Student: The target is a VOC domain-containing protein from the Asgard group.

Target sequence: MVNKFTSSITFLRAKDLDETSAFYEEILNCPLILDQGSCRIYETSPSGSYLGFCSHTTPSKDPNSVCLTFVVATKKEVDEWHQLLKEKDVPIKNPPVEKDQFKIYNFFAADPNGYTIEIQAFLHPFPPE

Starting minibinder sequence: GKYGYDYERIFEFGREYLKDLNYEAILDLVFNTFGWYGEEEAVEEFIKEIDEELKKATDEKEIKRLKLFKEAAEEVLEEMRKAKQ

A model of the two together, with the target as the first chain:
Amino acid sequence: MVNKFTSSITFLRAKDLDETSAFYEEILNCPLILDQGSCRIYETSPSGSYLGFCSHTTPSKDPNSVCLTFVVATKKEVDEWHQLLKEKDVPIKNPPVEKDQFKIYNFFAADPNGYTIEIQAFLHPFPPE
Amino acid sequence: GKYGYDYERIFEFGREYLKDLNYEAILDLVFNTFGWYGEEEAVEEFIKEIDEELKKATDEKEIKRLKLFKEAAEEVLEEMRKAKQ
């Protein structure tokens, strides 16, 4: 009977909120759900996951300490996102690969702030049943 | 591959996107492919696959790229081993 959090938001520092919106809202189709002026919050899935970006502080010195993983349903969808990001000149870090030990199919790219993003499909039900 | 990798995809990516043989870009590719998940044995297999490709390669630019891939894979492997200490 422990009360659970009703939501969570990961906040990251952004170099430029308009570039961040162009990436997350327009390329990744993550709707902007709240504009707080120096911070913007995007819905990253219809099940209620969120990312916030704020420009009022110095950007992170070590953006590779974070990996932002976006999960899609199938290997085909991973390939489609890879092609779309390539067409939009998003920096792609590696080709889509299957990792048999982890039962995933994924690739990595960079957002406009230098954060690593991962587009990934699980090759098993997720969340686990 | 033994660990599910299609290493030819990695080599093809290198030929298409890493034409200027920039070591840091090659290191970034190898790190992002294997490093986030700590796949030490897959990197060891990748190094063996590079050696097999080097036996076949005749194009001078491809040979240089494969040697840089090997150097990067060894660097990533070394960092993985340090992280376990």
């Amino acid at each position: 009977m422990v009360n659970k959090f009703t939501s969570s938001i990961t906040f990251l520092r952004a170099k430029d909120l308009d570039e961040t919106s162009a990436f997350y809202e327009e390329i990744l189709n993550c709707p902007l759900i709240l504009d707080q002026g120096s911070c913007r919050i995007y819905e990253t899935s219809p099940s209620g996951s969120y990312l916030g970006f704020c420009s009022h502080t110095t950007p992170s010195k070590d953006p590779n300490s974070v990996c932002l993983t976006f999960v899609v349903a199938t290997k085909k969808e991973v390939d489609e996102w890879h092609q779309l990001l390539k067409e939009k000149d998003v920096p792609i870090k590696n080709p889509p690969v299957e990792k048999d030990q982890f039962k995933i199919y994924n690739f990595f790219a960079a957002d406009p702030n230098g954060y690593t993003i991962e587009i990934q499909a699980f090759l098993h039900p997720f969340p686990p049943e | 591959g033994k660990y599910g990798y299609d290493y030819e995809r990695i080599f093809e990516f290198g030929r298409e996107y890493l034409k200027d043989l920039n070591y840091e870009a090659i290191l970034d590719l190898v790190f992002n492919t294997f490093g986030w998940y700590g796949e030490e044995e897959a990197v060891e297999e990748f190094i063996k696959e590079i050696d097999e490709e080097l036996k076949k390669a005749t194009d001078e630019k491809e040979i240089k790229r494969l040697k840089l891939f090997k150097e990067a894979a060894e660097e990533v492997l070394e960092e993985m081993r340090k992280a376990k200490q």

Tutor: All structures and changes in binding discussed here are computed predictions, not experimental observations.

Student: Round one makes three binder mutations: Arg9Met in helix 1, Asp28Gln in helix 2 and Trp36Gln in a loop. What do the old residues touch?

Tutor: The starting design cannot be placed reliably on the target, so that is unknown. The variant is inferior by the score and is dropped. Its placement is also uncertain, and no single mutation can be blamed.

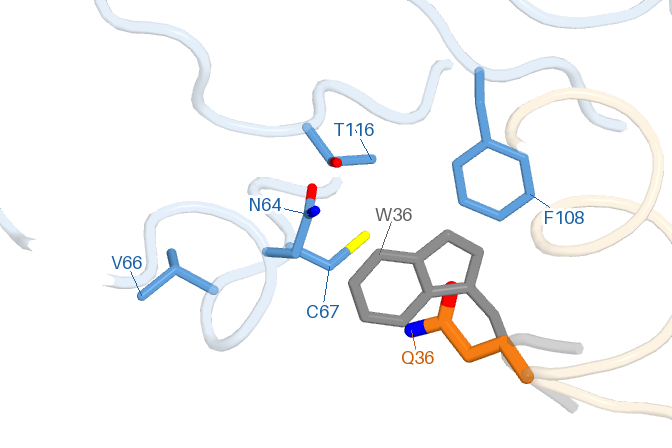
Trp36Gln near target Asn64, Val66, Cys67, Phe108 and Thr116, with the old side chain gray, the new one orange and target residues blue. Here and below, any dashes link polar atoms that lie close in one sampled model; a bond that most other predictions lack is treated as absent in the text.

Student: Next is Tyr5Thr, in the binder's first loop, again with no known contacts to go on.

Tutor: This one is superior by the score and becomes the parent, the design that following mutations build on. The binder now takes a definite position, with Thr5 against target Val97. A small, branched side chain may fit beside that strand more easily than an aromatic ring.

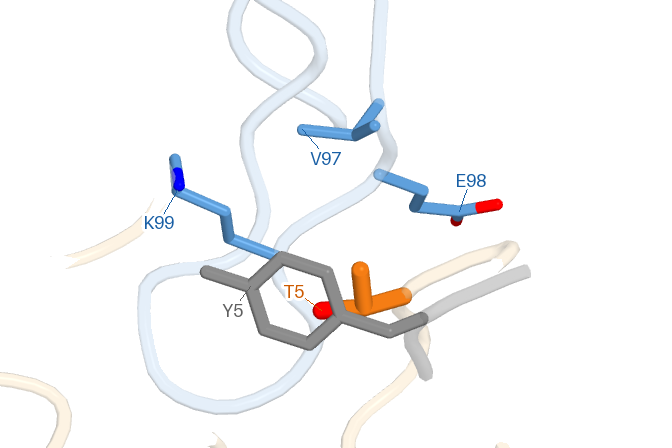
Tyr5Thr with target Val97, Glu98 and Lys99.

Student: In this parent, binder Trp36 nestles among target Asn64, Val66, Cys67, Phe108 and Thr116. What does Trp36Phe do?

Tutor: It is far inferior by the score, and the binding mode becomes uncertain. Phenylalanine is still aromatic, but its single ring probably cannot span the largely nonpolar patch that tryptophan's fused rings cover. Trp36 stays.

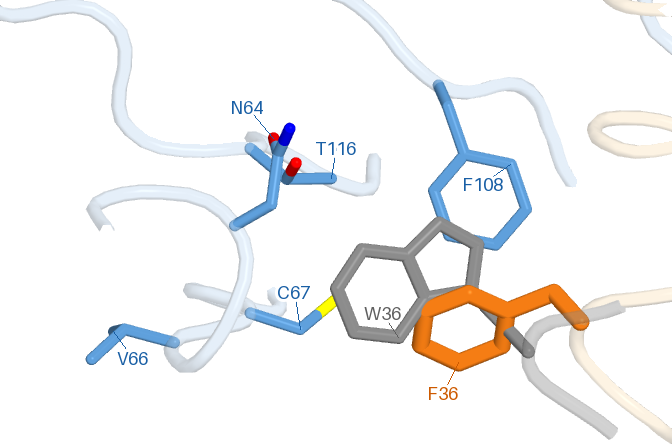
Trp36Phe with target Asn64, Val66, Cys67, Phe108 and Thr116.

Student: Asn32, in the binder's helix 2, rests against target Lys93 and Phe108. How about Asn32Asp?

Tutor: By the score it is much inferior, with no dependable placement, so it is discarded. The shape hardly changes, but a neutral amide becomes charged. Shielding that charge from water beside Phe108 may cost more than the nearby lysine repays.

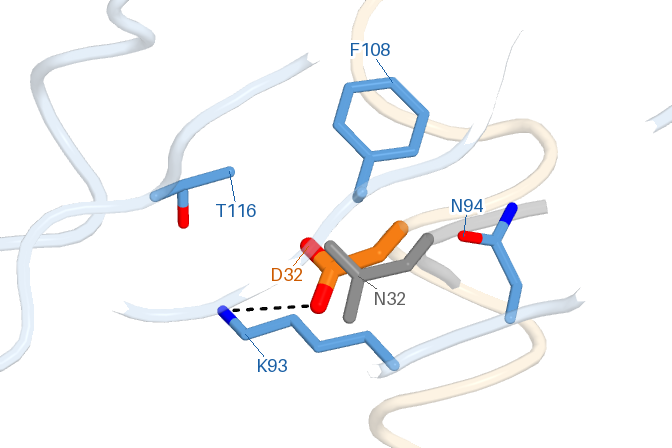
Asn32Asp with target Lys93, Asn94, Phe108 and Thr116.

Student: Now Glu16Asp, Leu29Gln and Asn32Lys come together. Binder Glu16 forms a salt bridge with target Lys86, Leu29 leans on target Asn94, and Asn32 sits as before.

Tutor: The trio is far inferior by the score and is set aside. No clear binding mode survives. A shorter acid might fall short of Lys86, glutamine makes a nonpolar contact polar, and lysine brings positive charge near Lys93. Any of these could be responsible.

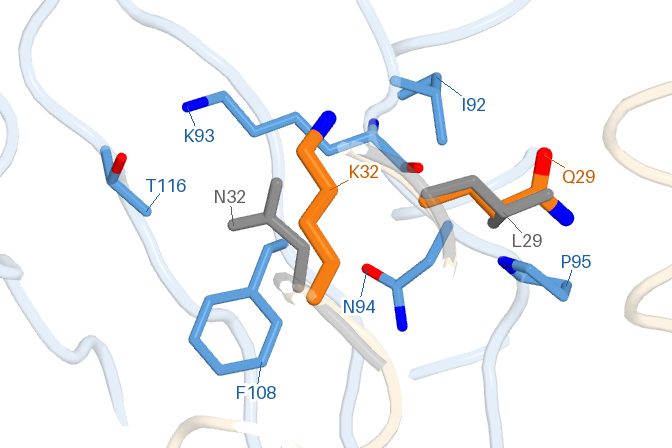
Asn32Lys and Leu29Gln, laid onto the parent's pose, with target Ile92, Lys93, Asn94, Pro95, Phe108 and Thr116.

Student: Glu39, in a binder loop, lies against target Lys99 and Phe102 and makes a salt bridge with that lysine. What happens with Glu39Phe?

Tutor: The result is greatly inferior by the score, and the binder's position is no longer clear. A ring could in principle stack with Phe102, but it gives up the charge pair and may be too bulky here. The parent stands.

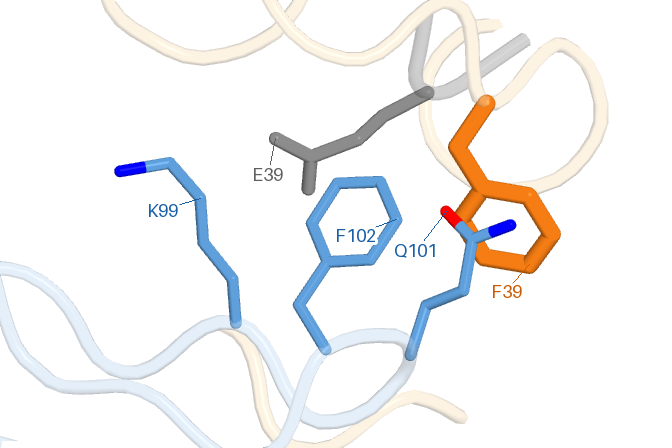
Glu39Phe with target Lys99, Gln101 and Phe102.

Student: And Glu39Tyr, replacing the same partner of Lys99 and Phe102?

Tutor: Also far inferior by the score, also without a trustworthy placement, and not kept. The added hydroxyl can form hydrogen bonds, but apparently makes up for neither the missing charge nor the rigid ring.

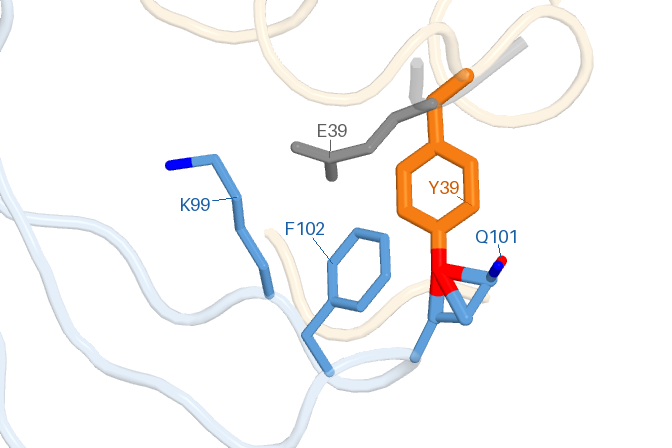
Glu39Tyr with target Lys99, Gln101 and Phe102.

Student: Asp28, in the binder's helix 2, only grazes target Lys93. What comes of Asp28Glu?

Tutor: The two designs are about level by the score, so the parent is retained. Glu28 finds no lasting partner, and binder Phe13 loses its contact with Lys93. The position seems peripheral, and lengthening the acid creates no salt bridge.

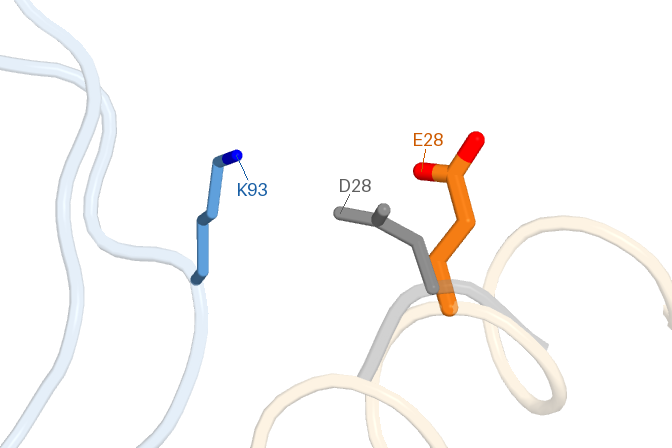
Asp28Glu with target Lys93.

Student: Leu29Tyr changes the binder leucine that leans on target Asn94. How does it fare?

Tutor: It proves far inferior by the score and is rejected. The complex cannot be modelled with confidence. Tyrosine is longer and flatter than leucine, and may not fit where helix 2 meets this target loop.

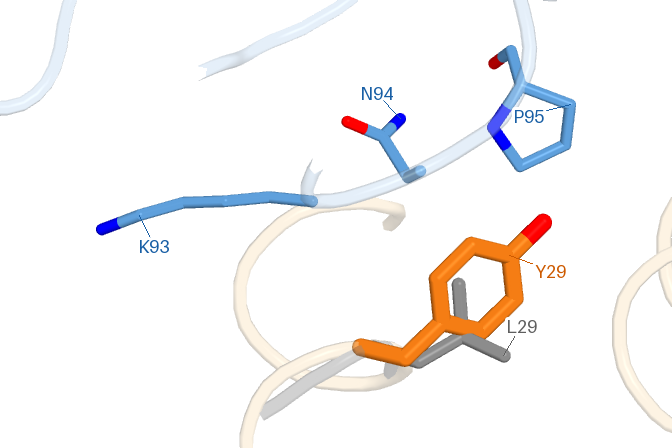
Leu29Tyr, laid onto the parent's pose, with target Lys93, Asn94 and Pro95.

Student: Binder Arg9 touches target Pro95 and hydrogen-bonds to Tyr105 and the backbone of Pro96. What about Arg9Lys?

Tutor: Lysine is superior by the score, and this becomes the parent. Lys9 keeps those same contacts, so they do not explain the gain. Perhaps its compact amino group fits between the two hydrogen-bond partners more comfortably than arginine's broad tip.

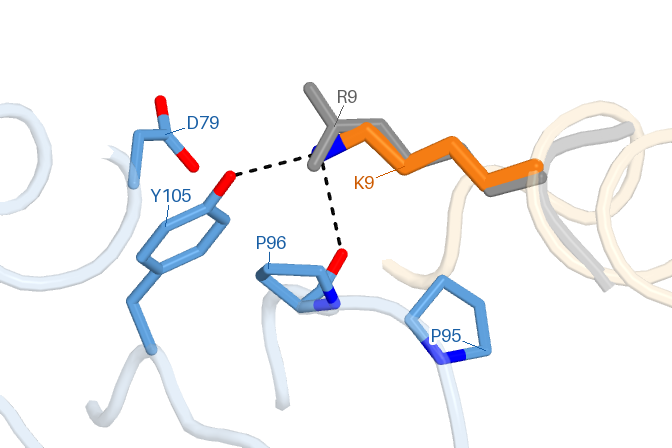
Arg9Lys with target Asp79, Pro95, Pro96 and Tyr105.

Student: Then comes Glu39Arg, at the binder glutamate that touches Phe102 and pairs with Lys99.

Tutor: That is inferior by the score, by a wide margin, and is not carried forward. The binder has no well-defined position. Reversing the charge probably turns attraction to target Lys99 into repulsion.

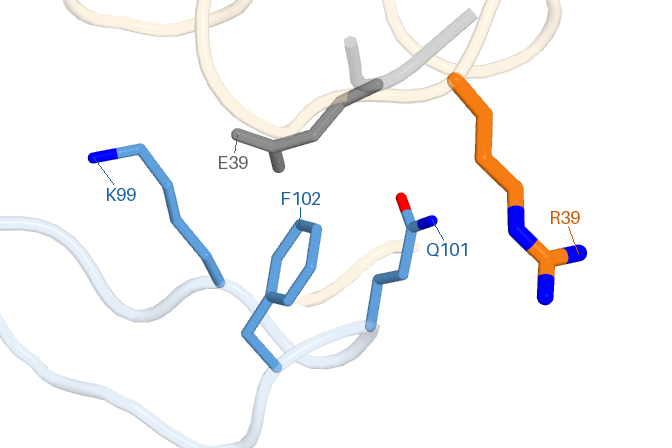
Glu39Arg with target Lys99, Gln101 and Phe102.

Student: Thr5Tyr puts the original residue back, now alongside Lys9. Binder Thr5 currently sits against target Val97.

Tutor: The reversal is far inferior by the score, so Thr5 remains. Tyr5 still touches Val97 and even hydrogen-bonds to target Lys99, but binder Lys9 loses its contact with Pro95. The ring may nudge helix 1 out of place. An added hydrogen bond need not mean a better design.

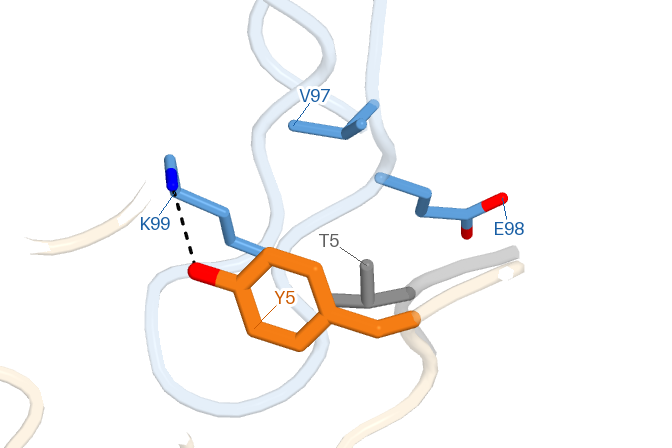
Thr5Tyr with target Val97, Glu98 and Lys99.

Student: What of Thr5Tyr, Thr33Val and Ala42Pro combined? Thr5 meets Val97, the backbone of binder Thr33 hydrogen-bonds to target Lys99, and Ala42, in helix 3, has no regular target partner.

Tutor: By the score the combination is much inferior, and it is dropped. Its placement is unresolved. Thr5Tyr is already costly alone, so we cannot tell what the others add, although proline often disturbs a helix.

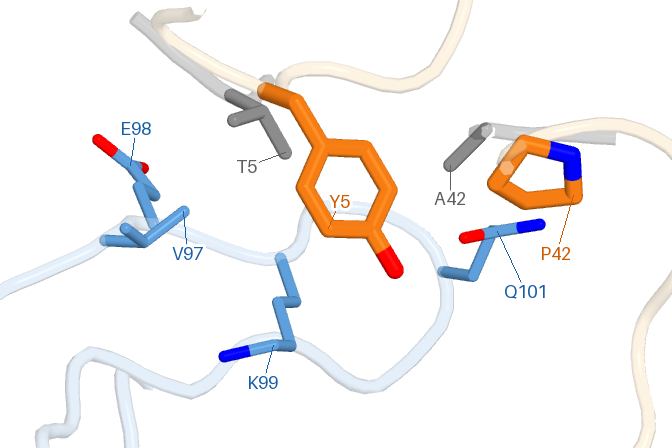
Thr5Tyr and Ala42Pro with target Val97, Glu98, Lys99 and Gln101.

Student: Tyr17, in the binder's helix 1, lies against target Lys86 and hydrogen-bonds to it. What does Tyr17Glu do?

Tutor: It comes out superior by the score and is the new parent. Glu17 forms a salt bridge with Lys86, and that charge pairing probably suits the lysine better than a neutral hydroxyl does. The gain comes even though binder Tyr37 loses contact with target Lys99.

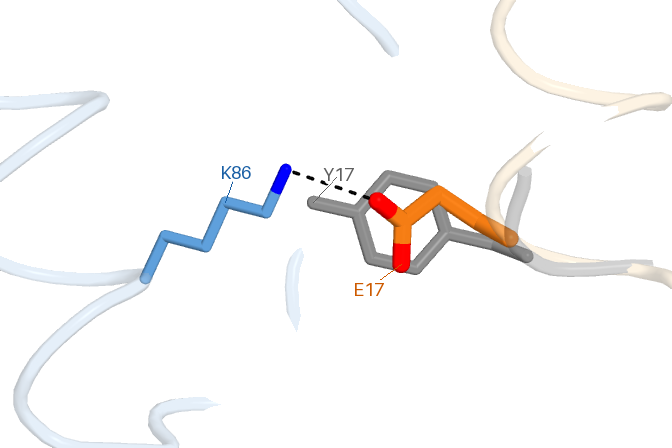
Tyr17Glu with target Lys86.

Student: Next, Glu39Met. The glutamate still has its contacts with target Lys99 and Phe102, including the salt bridge.

Tutor: Methionine is inferior by the score, so Glu39 stays. Met39 touches both residues but cannot make the salt bridge. Elsewhere, binder Lys9 gains contact with Val97 and Tyr37 with Lys99, while Thr5 loses a backbone-to-backbone hydrogen bond with target Glu98. The penalty is milder than for the rings or arginine, though the parent differs. That suggests a slim, uncharged chain can fill the space, while the negative charge adds something more.

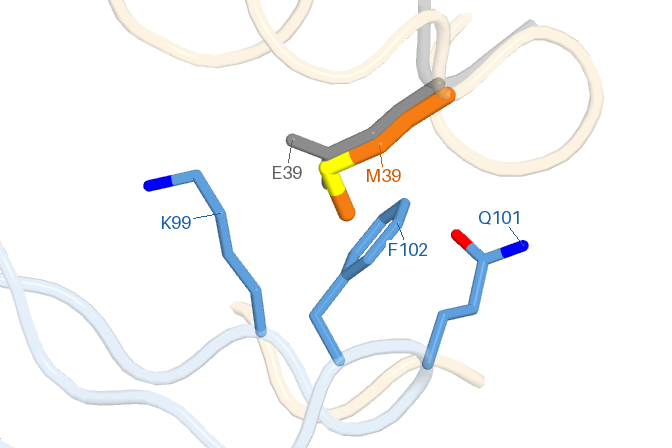
Glu39Met with target Lys99, Gln101 and Phe102.

Student: Glu41Gly and Ile47Leu in helix 3 arrive with Lys61Glu in helix 4. None of these binder residues stays in touch with the target.

Tutor: Together they are superior by the score, and all three enter the parent. The new residues make no persistent target contacts either, and Thr5's backbone-to-backbone bond with Glu98 is lost, so contacts do not account for the result. The binder's own fold or charge may matter, but no single mutation can take the credit.

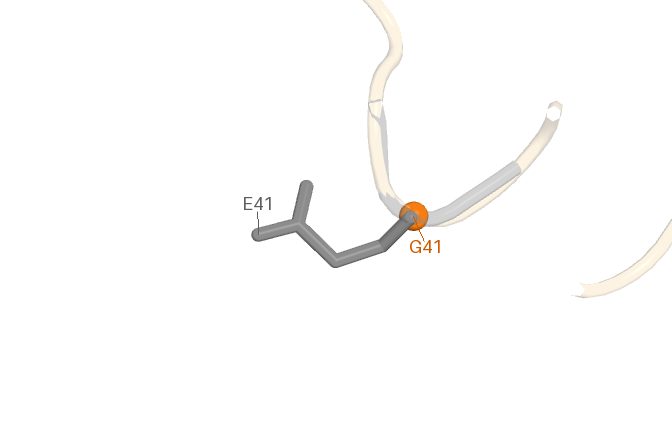
Glu41Gly, with no target residue close enough to be drawn.

Student: Met80, in the binder's helix 4, likewise has no regular partner on the target. How does Met80Ile turn out?

Tutor: Superior by the score, so it is carried forward. Ile80 makes no lasting target contact, leaving the interface without an explanation to offer. A stiffer, branched side chain might improve packing within the binder.

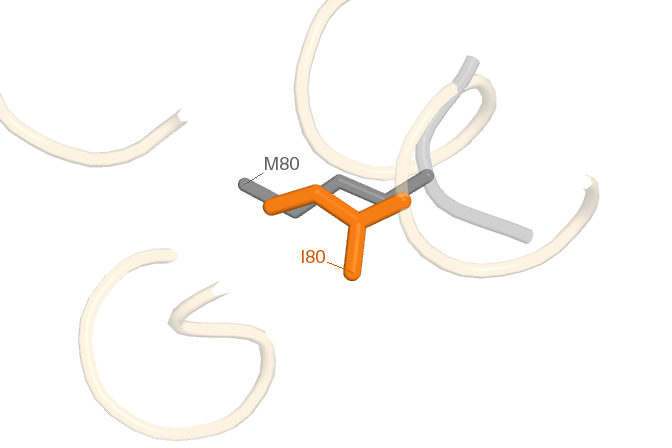
Met80Ile, with no target residue close enough to be drawn.

Student: Phe13, in the binder's helix 1, covers target Ile92, Lys93, Asn94 and Pro95. What about Phe13Lys?

Tutor: It is inferior by the score and is not adopted. Lys13 hydrogen-bonds to the backbone of Ile92 and touches Asn94, but leaves Lys93 and Pro95. Binder Glu17 also loses its salt bridge with Lys86, and Asn32 its contact with Phe108. The broad ring probably seats this loop in a way a thin, charged chain cannot.

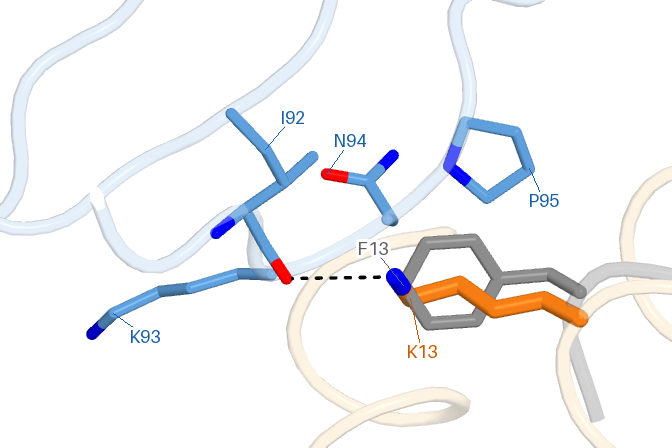
Phe13Lys with target Ile92, Lys93, Asn94 and Pro95.

Student: Which design is best overall?

Tutor: The one carrying Tyr5Thr, Arg9Lys, Tyr17Glu, Glu41Gly, Ile47Leu, Lys61Glu and Met80Ile. It is far superior to the start by the score, and its interface is predicted with confidence.

Final sequence: GKYGTDYEKIFEFGREELKDLNYEAILDLVFNTFGWYGEEGAVEEFLKEIDEELKKATDEEEIKRLKLFKEAAEEVLEEIRKAKQ

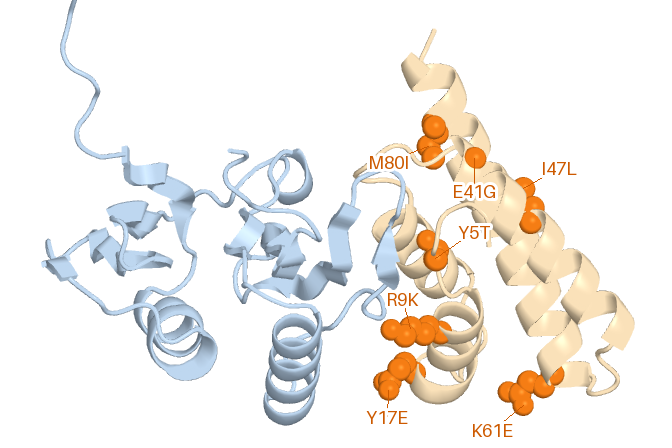
The whole final complex, with the target pale blue, the binder pale orange and side chains that differ from the start as orange spheres.

Student: So what does this target want from a binder?

Tutor: The predictions favor broad aromatic side chains at two binder positions: Trp36 on the patch around target Val66, Cys67 and Phe108, and Phe13 over the loop from Ile92 to Pro95. They also favor acids facing target lysines, with Glu17 opposite Lys86 and Glu39 opposite Lys99.

Along the target stretch from Pro95 to Asp100, they favor a small Thr5, which touches Val97 and hydrogen-bonds to the Glu98 backbone, and Lys9, which bonds to Tyr105 and the Pro96 backbone. In helix 2, they prefer Leu29 against Asn94 and neutral Asn32 between Lys93 and Phe108.

Other modelled contacts are never tested by a single mutation. Binder Tyr37 lies against target Phe102, Ile104 and Phe108 and hydrogen-bonds to Glu118 and Gln120, while the backbones of binder Tyr3 and Thr33 bond to Asp100 and Lys99, respectively.

The predictions disfavor tyrosine at binder positions 5 and 29, a smaller ring at 36, aspartate at 32, lysine at 13, and rings, positive charge or loss of the acid at 39.